Design review of a minibinder against MutH

The target is MutH, a DNA mismatch repair protein from Pseudomonadota. Its site is a largely hydrophobic surface of strands, helices and loops, with a few charged side chains.

Target sequence: MIERHLGAEAGSRPEQDFLHLGIELKTIPLSHSGAPLESTFVSVAPLTGISGLKWEECHVRQKLSRVLWIPVEGEREIPLSDRHVGVPLLWSPNQEQEQLLRNDWEELMEMIVLGRINEISARHGEVMQIRPKAANSKALTDAFGESGKSIKTLPRGFYLRSSFTKQILLSALQAED

The 63-residue starting binder: SREALNRFLIDMFKEYFGVDLDDTKEEAIEKIARSYKERNIPVDEDDIIILAKLFEYLKRRAQ

Predicted complex (target, then binder):
């Protein structure tokens, strides 16, 4: 029976959940102090067929254009059935946040286009990173290699760093004036 | 499933915003705005309207 904790299965649907409204639902598991405990899956990272792709047209931008954040208790000792959800928070990136996301996306996509997928590490990206998708899959997918030939590699996803989602929550909850 | 997600979201809206399936969009807007104000969470009027539109969508899918 599905009751709550939507983001426990990060991005179970690749499309925005409310397509005609353009709203993406994301849970954010929080510690007792209200700090995000995990990075947040955004979308699958395309590893082929990406020549000429622009930030303005990419799935990352689309999926992050309007997000309904659902805070949830995320401490591991709390059984899933006992975890409470908090007040939902609607969010879109401000100008600074969008620029940070764009810079990371462009930098990471350039590495992929140049055949450097296996050089991408957790150190790349200020607010967003590429990681192997959470791993119950042995399936490999195609990507560009440095020689220009197709190689096999683990599927990748774009993830928001927990420090960035913390910034999102703090700005949403604070009265600046 | 989609039905379970919609039910969860409707229940969340009822719990946190005090909205009812019988509310007009205008009544839902007022309730959502009041709920954020009572929690001291600053939310733009445009965002409140978007949340009310989401609730209208959820109501139609529940029928």
């Amino acid at each position: 029976m599905i009751e709550r904790h939507l983001g426990a299965e990060a991005g179970s649907r690749p499309e925005q959940d409310f397509l005609h409204l353009g709203i993406e639902l994301k849970t954010i598991p929080l510690s007792h102090s209200g700090a995000p405990l995990e990075s947040t899956f955004v979308s699958v990272a395309p590893l082929t067929g990406i020549s000429g792709l622009k930030w303005e047209e990419c799935h990352v931008r689309q999926k992050l254009s309007r997000v309904l954040w659902i805070p949830v208790e995320g401490e591991r000792e709390i059984p899933l059935s006992d975890r409470h959800v908090g007040v939902p928070l609607l969010w879109s990136p401000n100008q600074e946040q969008e620029q940070l996301l764009r810079n990371d996306w462009e930098e990471l996509m350039e590495m992929i286009v140049l055949g450097r997928i296996n050089e991408i590490s957790a150190r790349h990206g200020e607010v967003m990173q590429i990681r192997p998708k959470a791993a119950n899959s042995k399936a490999l997918t195609d990507a560009f290699g440095e020689s220009g030939k197709s190689i096999k590699t683990l599927p990748r996803g774009f993830y928001l760093r927990s420090s960035f989602t913390k910034q999102i929550l703090l700005s949403a909850l604070q009265a600046e004036d | 499933s989609r039905e379970a997600l919609n039910r969860f979201l409707i229940d969340m809206f009822k719990e946190y915003f005090g909205v009812d399936l019988d509310d007009t969009k205008e009544e839902a807007i007022e309730k959502i705005a009041r709920s954020y104000k009572e929690r001291n969470i600053p939310v733009d009027e445009d965002d409140i309207i978007i949340l009310a539109k989401l609730f209208e969508y959820l109501k139609r899918r529940a029928q």

All structures and outcomes here come from computation, and none from experiment. Each round mutates the current lead, the best binder so far.

1. Y36Q, in binder helix 2, leaves the ranking about level. The tyrosine hydrogen-bonds to the backbone of target P88, whereas the glutamine only grazes target L6. The binder adopts a different pose, so the tie says little about that bond's value. The starting design remains the lead.

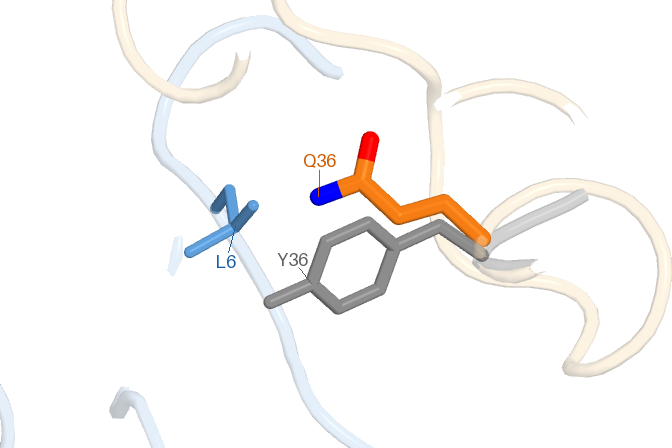
Y36Q near target L6, with the old binder overlaid on the new pose, the old side chain gray, the new one orange and target residues blue. These views use one predicted model apiece and draw its polar contacts as dashes; some don't hold up in repeat predictions, and the text doesn't count them.

2. Y16N, in helix 1, ranks higher. The tyrosine lies along target loop V85 to P88 and hydrogen-bonds to the V85 backbone. Asparagine bonds to the G86 and V87 backbone instead, suggesting that a short amide suits this loop. Elsewhere, binder F8 gains target I70, while binder Y57 and R61 reach target D17, the latter through a salt bridge. This becomes the current lead.

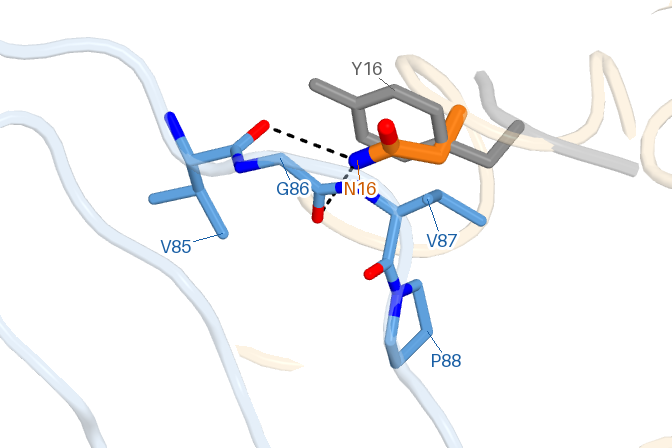
Y16N beside target V85, G86, V87 and P88.

3. With L9F, in helix 1, computed binding goes down. The ring keeps leucine's contacts with target F18 and L25 and adds P14, but binder F8 loses target I70. The extra bulk may displace its neighbor.

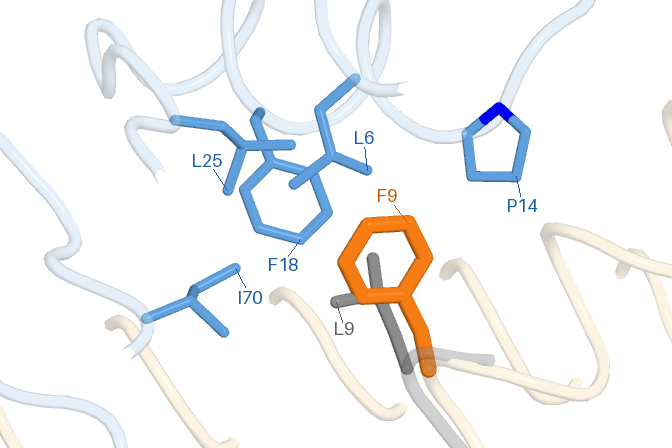
L9F among target L6, P14, F18, L25 and I70.

4. M12A and L54Y together rank far lower. In the lead, M12 of helix 1 rests against target I70, V85 and P88, and L54 of helix 3 against target F18 and L21. The variant cannot be placed reliably. A cavity at 12 or crowding at 54 could be responsible.

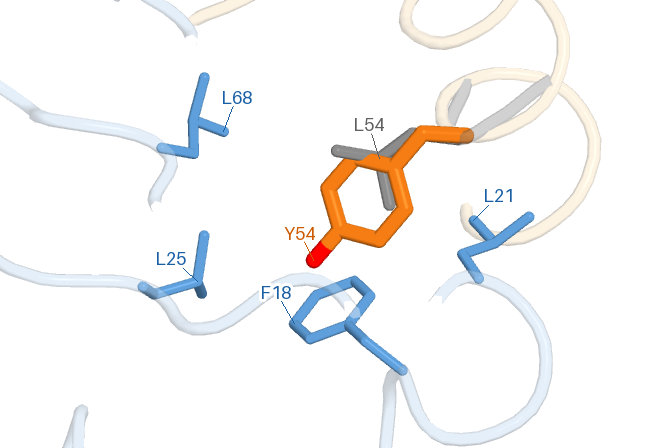
L54Y overlaid on the earlier pose, with target F18, L21, L25 and L68.

5. D44S, in a binder loop, makes predicted binding stronger. Neither side chain holds a lasting contact with the target, so the contacts do not explain the gain. S44 joins N16 in the current lead.

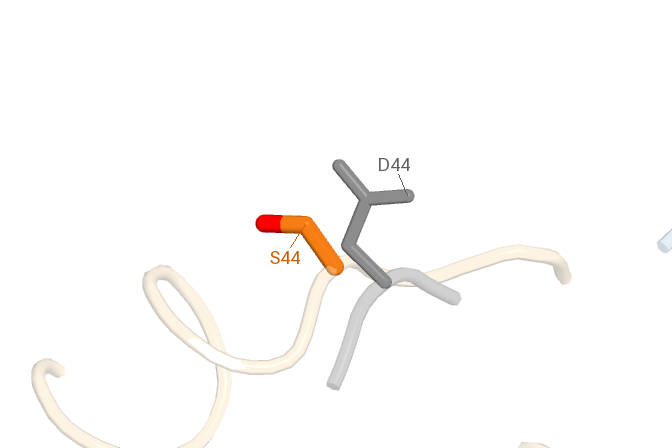
D44S, with no target residue close enough to draw.

6. I41V, in the same loop, ranks lower. Isoleucine spans target L89 and L173, while valine, one carbon smaller, reaches only L173. Binder N16 also loses its hydrogen bond and packing with target V87. A new contact between binder L5 and target L6 apparently cannot compensate.

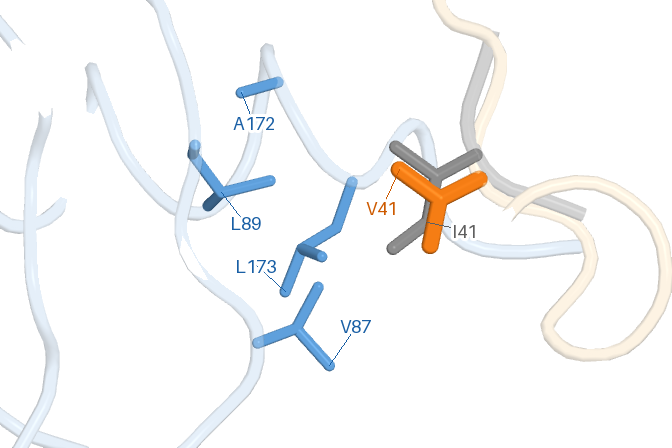
I41V with target V87, L89, A172 and L173.

7. F8L, in helix 1, weakens predicted binding. Phenylalanine contacts target I2, I70 and V85; leucine keeps I2 but trades the others for M1 and H5. Binder F17 gains target V87, and binder I50 loses target I23. The ring seems better able to span this hydrophobic patch.

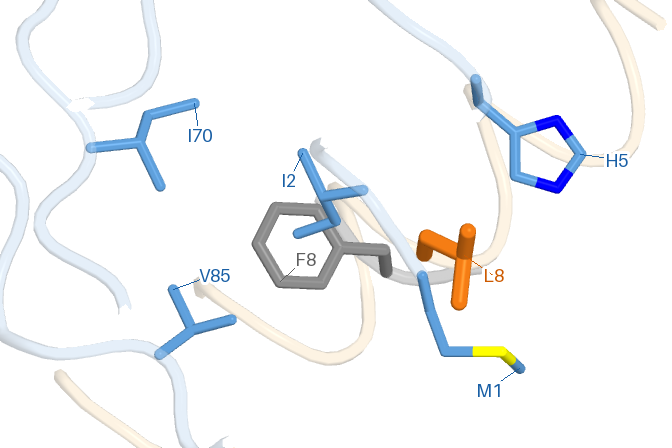
F8L with target M1, I2, H5, I70 and V85.

8. Pairing F8A with L51E sends computed binding far down. Alanine retains none of the ring's steady contacts. Position 51, in helix 3, goes from brushing target L68 and L90 to meeting target L6 in a changed pose. Both the missing ring and a charge introduced near leucines could contribute.

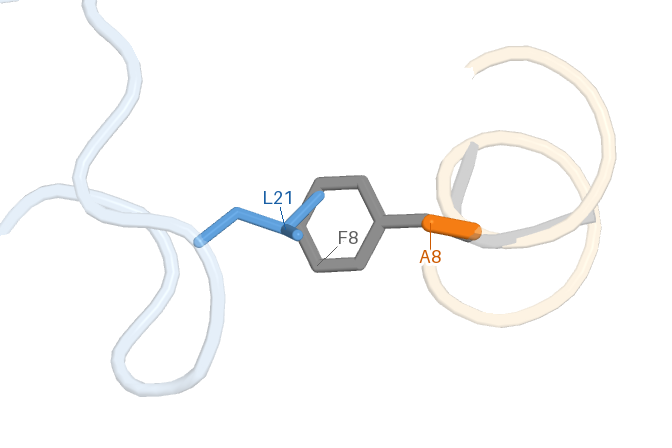
F8A near target L21, with the old binder overlaid on the new pose.

9. N16Y combined with K53L ranks far lower, and no dependable pose emerges. The lead's N16 bonds to the backbone of target G86 and V87, while its K53, in helix 3, only skims target L21. Undoing round 2 probably accounts for some of the loss, but the two effects are not separated here.

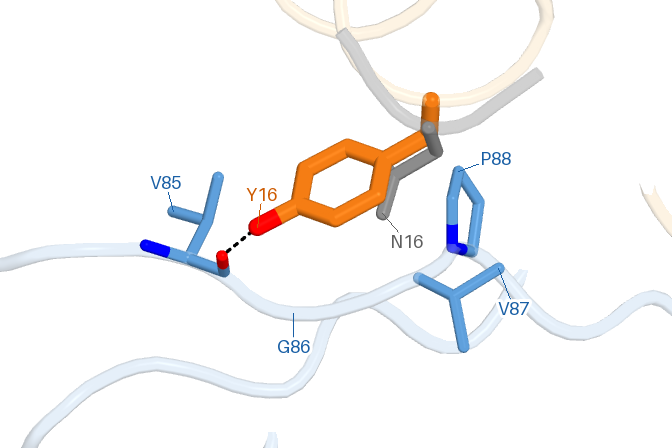
N16Y with target V85, G86, V87 and P88.

10. After Y36R, predicted binding is much weaker. Tyrosine lies against target V87 and bonds to the P88 backbone; arginine merely brushes target D17 in another pose. Glutamine also gave up that bond yet tied in round 1, so arginine's charge or length, or the changed lead, may matter.

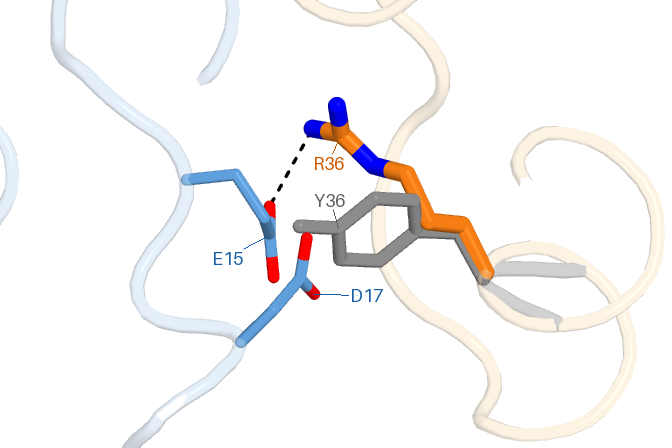
Y36R near target E15 and D17, with the old binder overlaid on the new pose.

11. D47E, in helix 3, lowers computed binding sharply. Both acids touch target L90, but glutamate loses the salt bridge to target R66, although binder L5 gains target L6. With charge unchanged, the extra length probably misplaces the carboxylate.

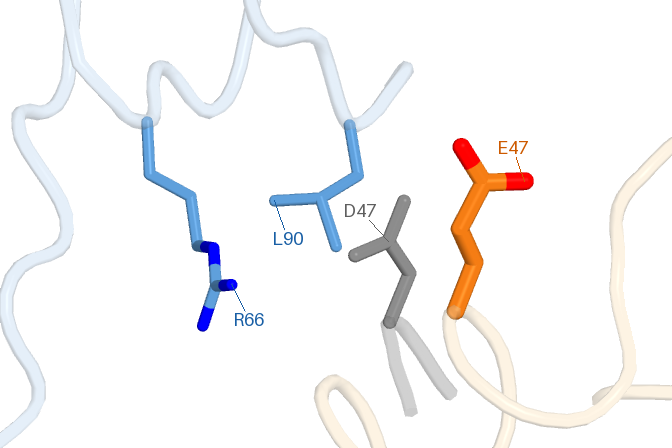
D47E beside target R66 and L90.

12. Y57F and R61Y, both in helix 3, rank lower. Position 57 keeps target D17 and L21. Where R61 hardly reaches target D17, Y61 hydrogen-bonds to it and to the backbone of target G11 and S12, and also meets R13. However, binder F8 loses target I2 and binder I50 loses target I23, which may outweigh the new bonds.

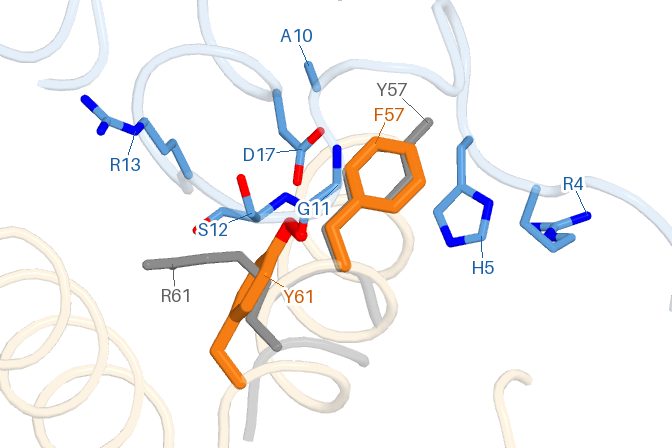
Y57F and R61Y near target G11, S12, R13 and D17.

13. L54V gives weaker predicted binding. Valine keeps target F18 but loses L21, and binder L9 and I50 lose target F18 and I23, respectively. Despite new contacts from binder L5 and F17 to target L6 and V87, the shorter side chain appears to underfill this patch.

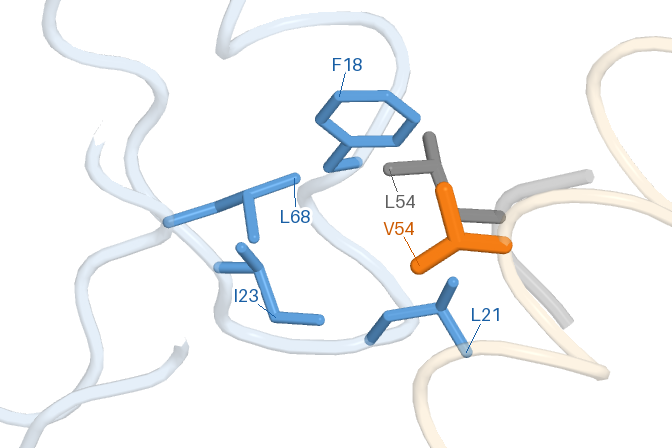
L54V among target F18, L21, I23 and L68.

14. With K53E and R60E, in helix 3, computed binding goes up. Position 53 still only grazes target L21, and position 60 has no stable contact before or after. The contacts offer no explanation, though the more negative overall charge might help. Both mutations enter the current lead.

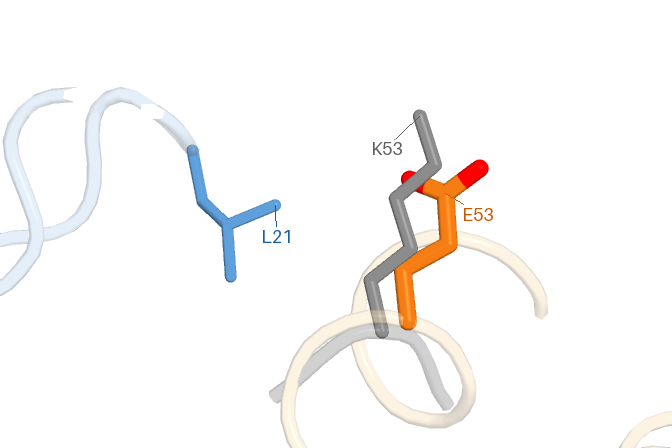
K53E near target L21.

15. E53L ranks lower. Leucine makes no more of target L21 than glutamate does, and binder I50 loses target R66. A hydrophobic side chain seems to gain little at this edge.

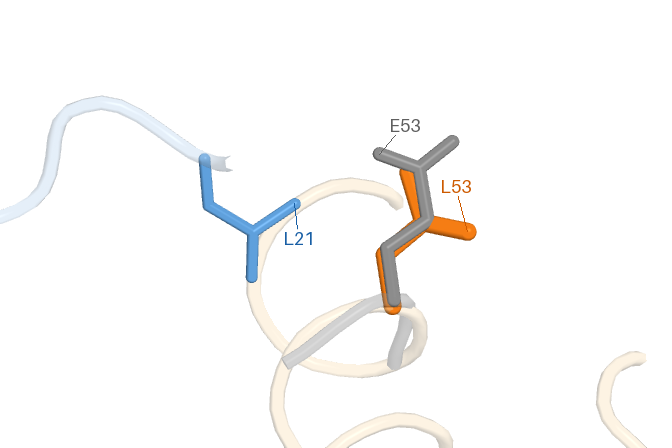
E53L near target L21.

16. E15Q with Y57E leaves predicted binding essentially unchanged. Position 15, in helix 1, goes from no steady contact to a faint one with target V85. E57 keeps tyrosine's contacts with target F18 and H20 and adds a hydrogen bond to H20, while binder R61 gains target F18. Neither mutation is kept.

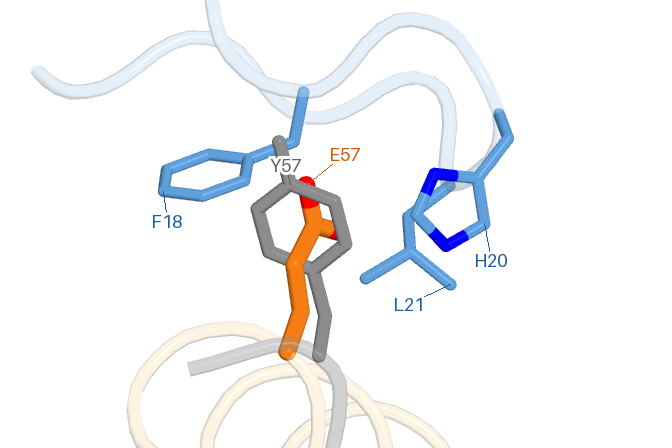
Y57E with target F18, H20 and L21.

17. R39K with Y57E ranks about the same as the current lead. In helix 2, lysine rests on target V87 as arginine does, and E57 again bonds to target H20. Two ties suggest that position 57 can do without a ring, although Y57E is never tested alone. The lead stands.

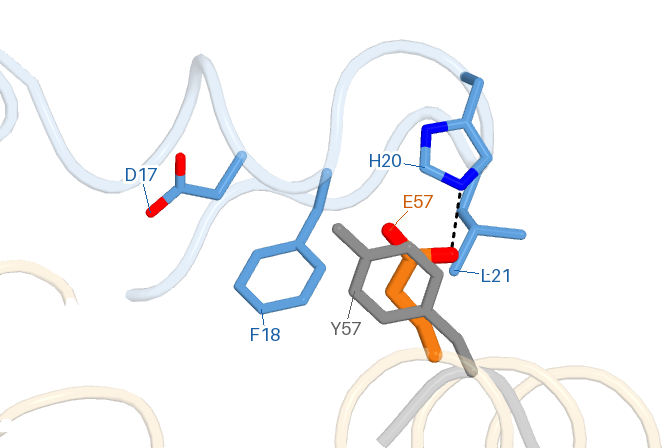
Y57E with target D17, F18, H20 and L21.

The best design is that of round 14, which carries Y16N, D44S, K53E and R60E and ranks far higher than the start.

Final sequence: SREALNRFLIDMFKENFGVDLDDTKEEAIEKIARSYKERNIPVSEDDIIILAELFEYLKERAQ

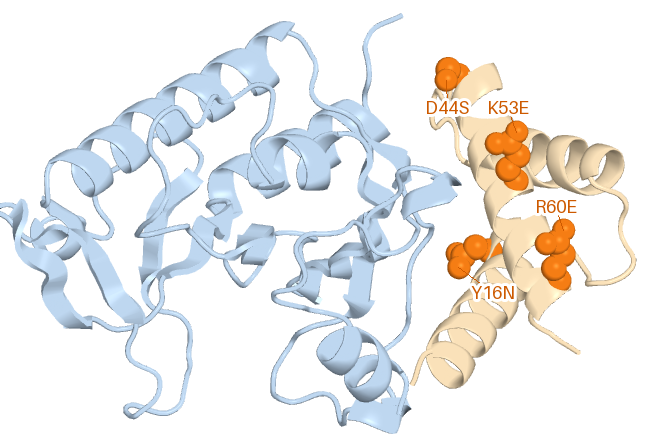
The final complex, with the target pale blue, the binder pale orange and side chains that differ from the start as orange spheres.

Against MutH, the predictions favor closely sized hydrophobic side chains: a ring at binder position 8 for target I2, I70 and V85, leucines at 9 and 54 around target F18, and isoleucine at 41 between target L89 and L173. Binder M12 and I50 also sit in this hydrophobic interface, though neither is tested alone. Target loop V85 to P88 offers backbone hydrogen bonds, taken up by binder N16 and Y36. At binder position 47, near target R66, aspartate is strongly preferred to glutamate, even though the final model lacks the salt bridge.

At the binder's periphery, the predictions favor serine at 44 and the glutamate pair at 53 and 60, and tolerate lysine at 39 together with glutamate at 57. They argue against shrinking 8, 41 or 54, enlarging 9, and placing arginine at 36 or leucine at 53. Added hydrogen bonds do not reliably raise computed binding, especially when hydrophobic contacts are lost elsewhere.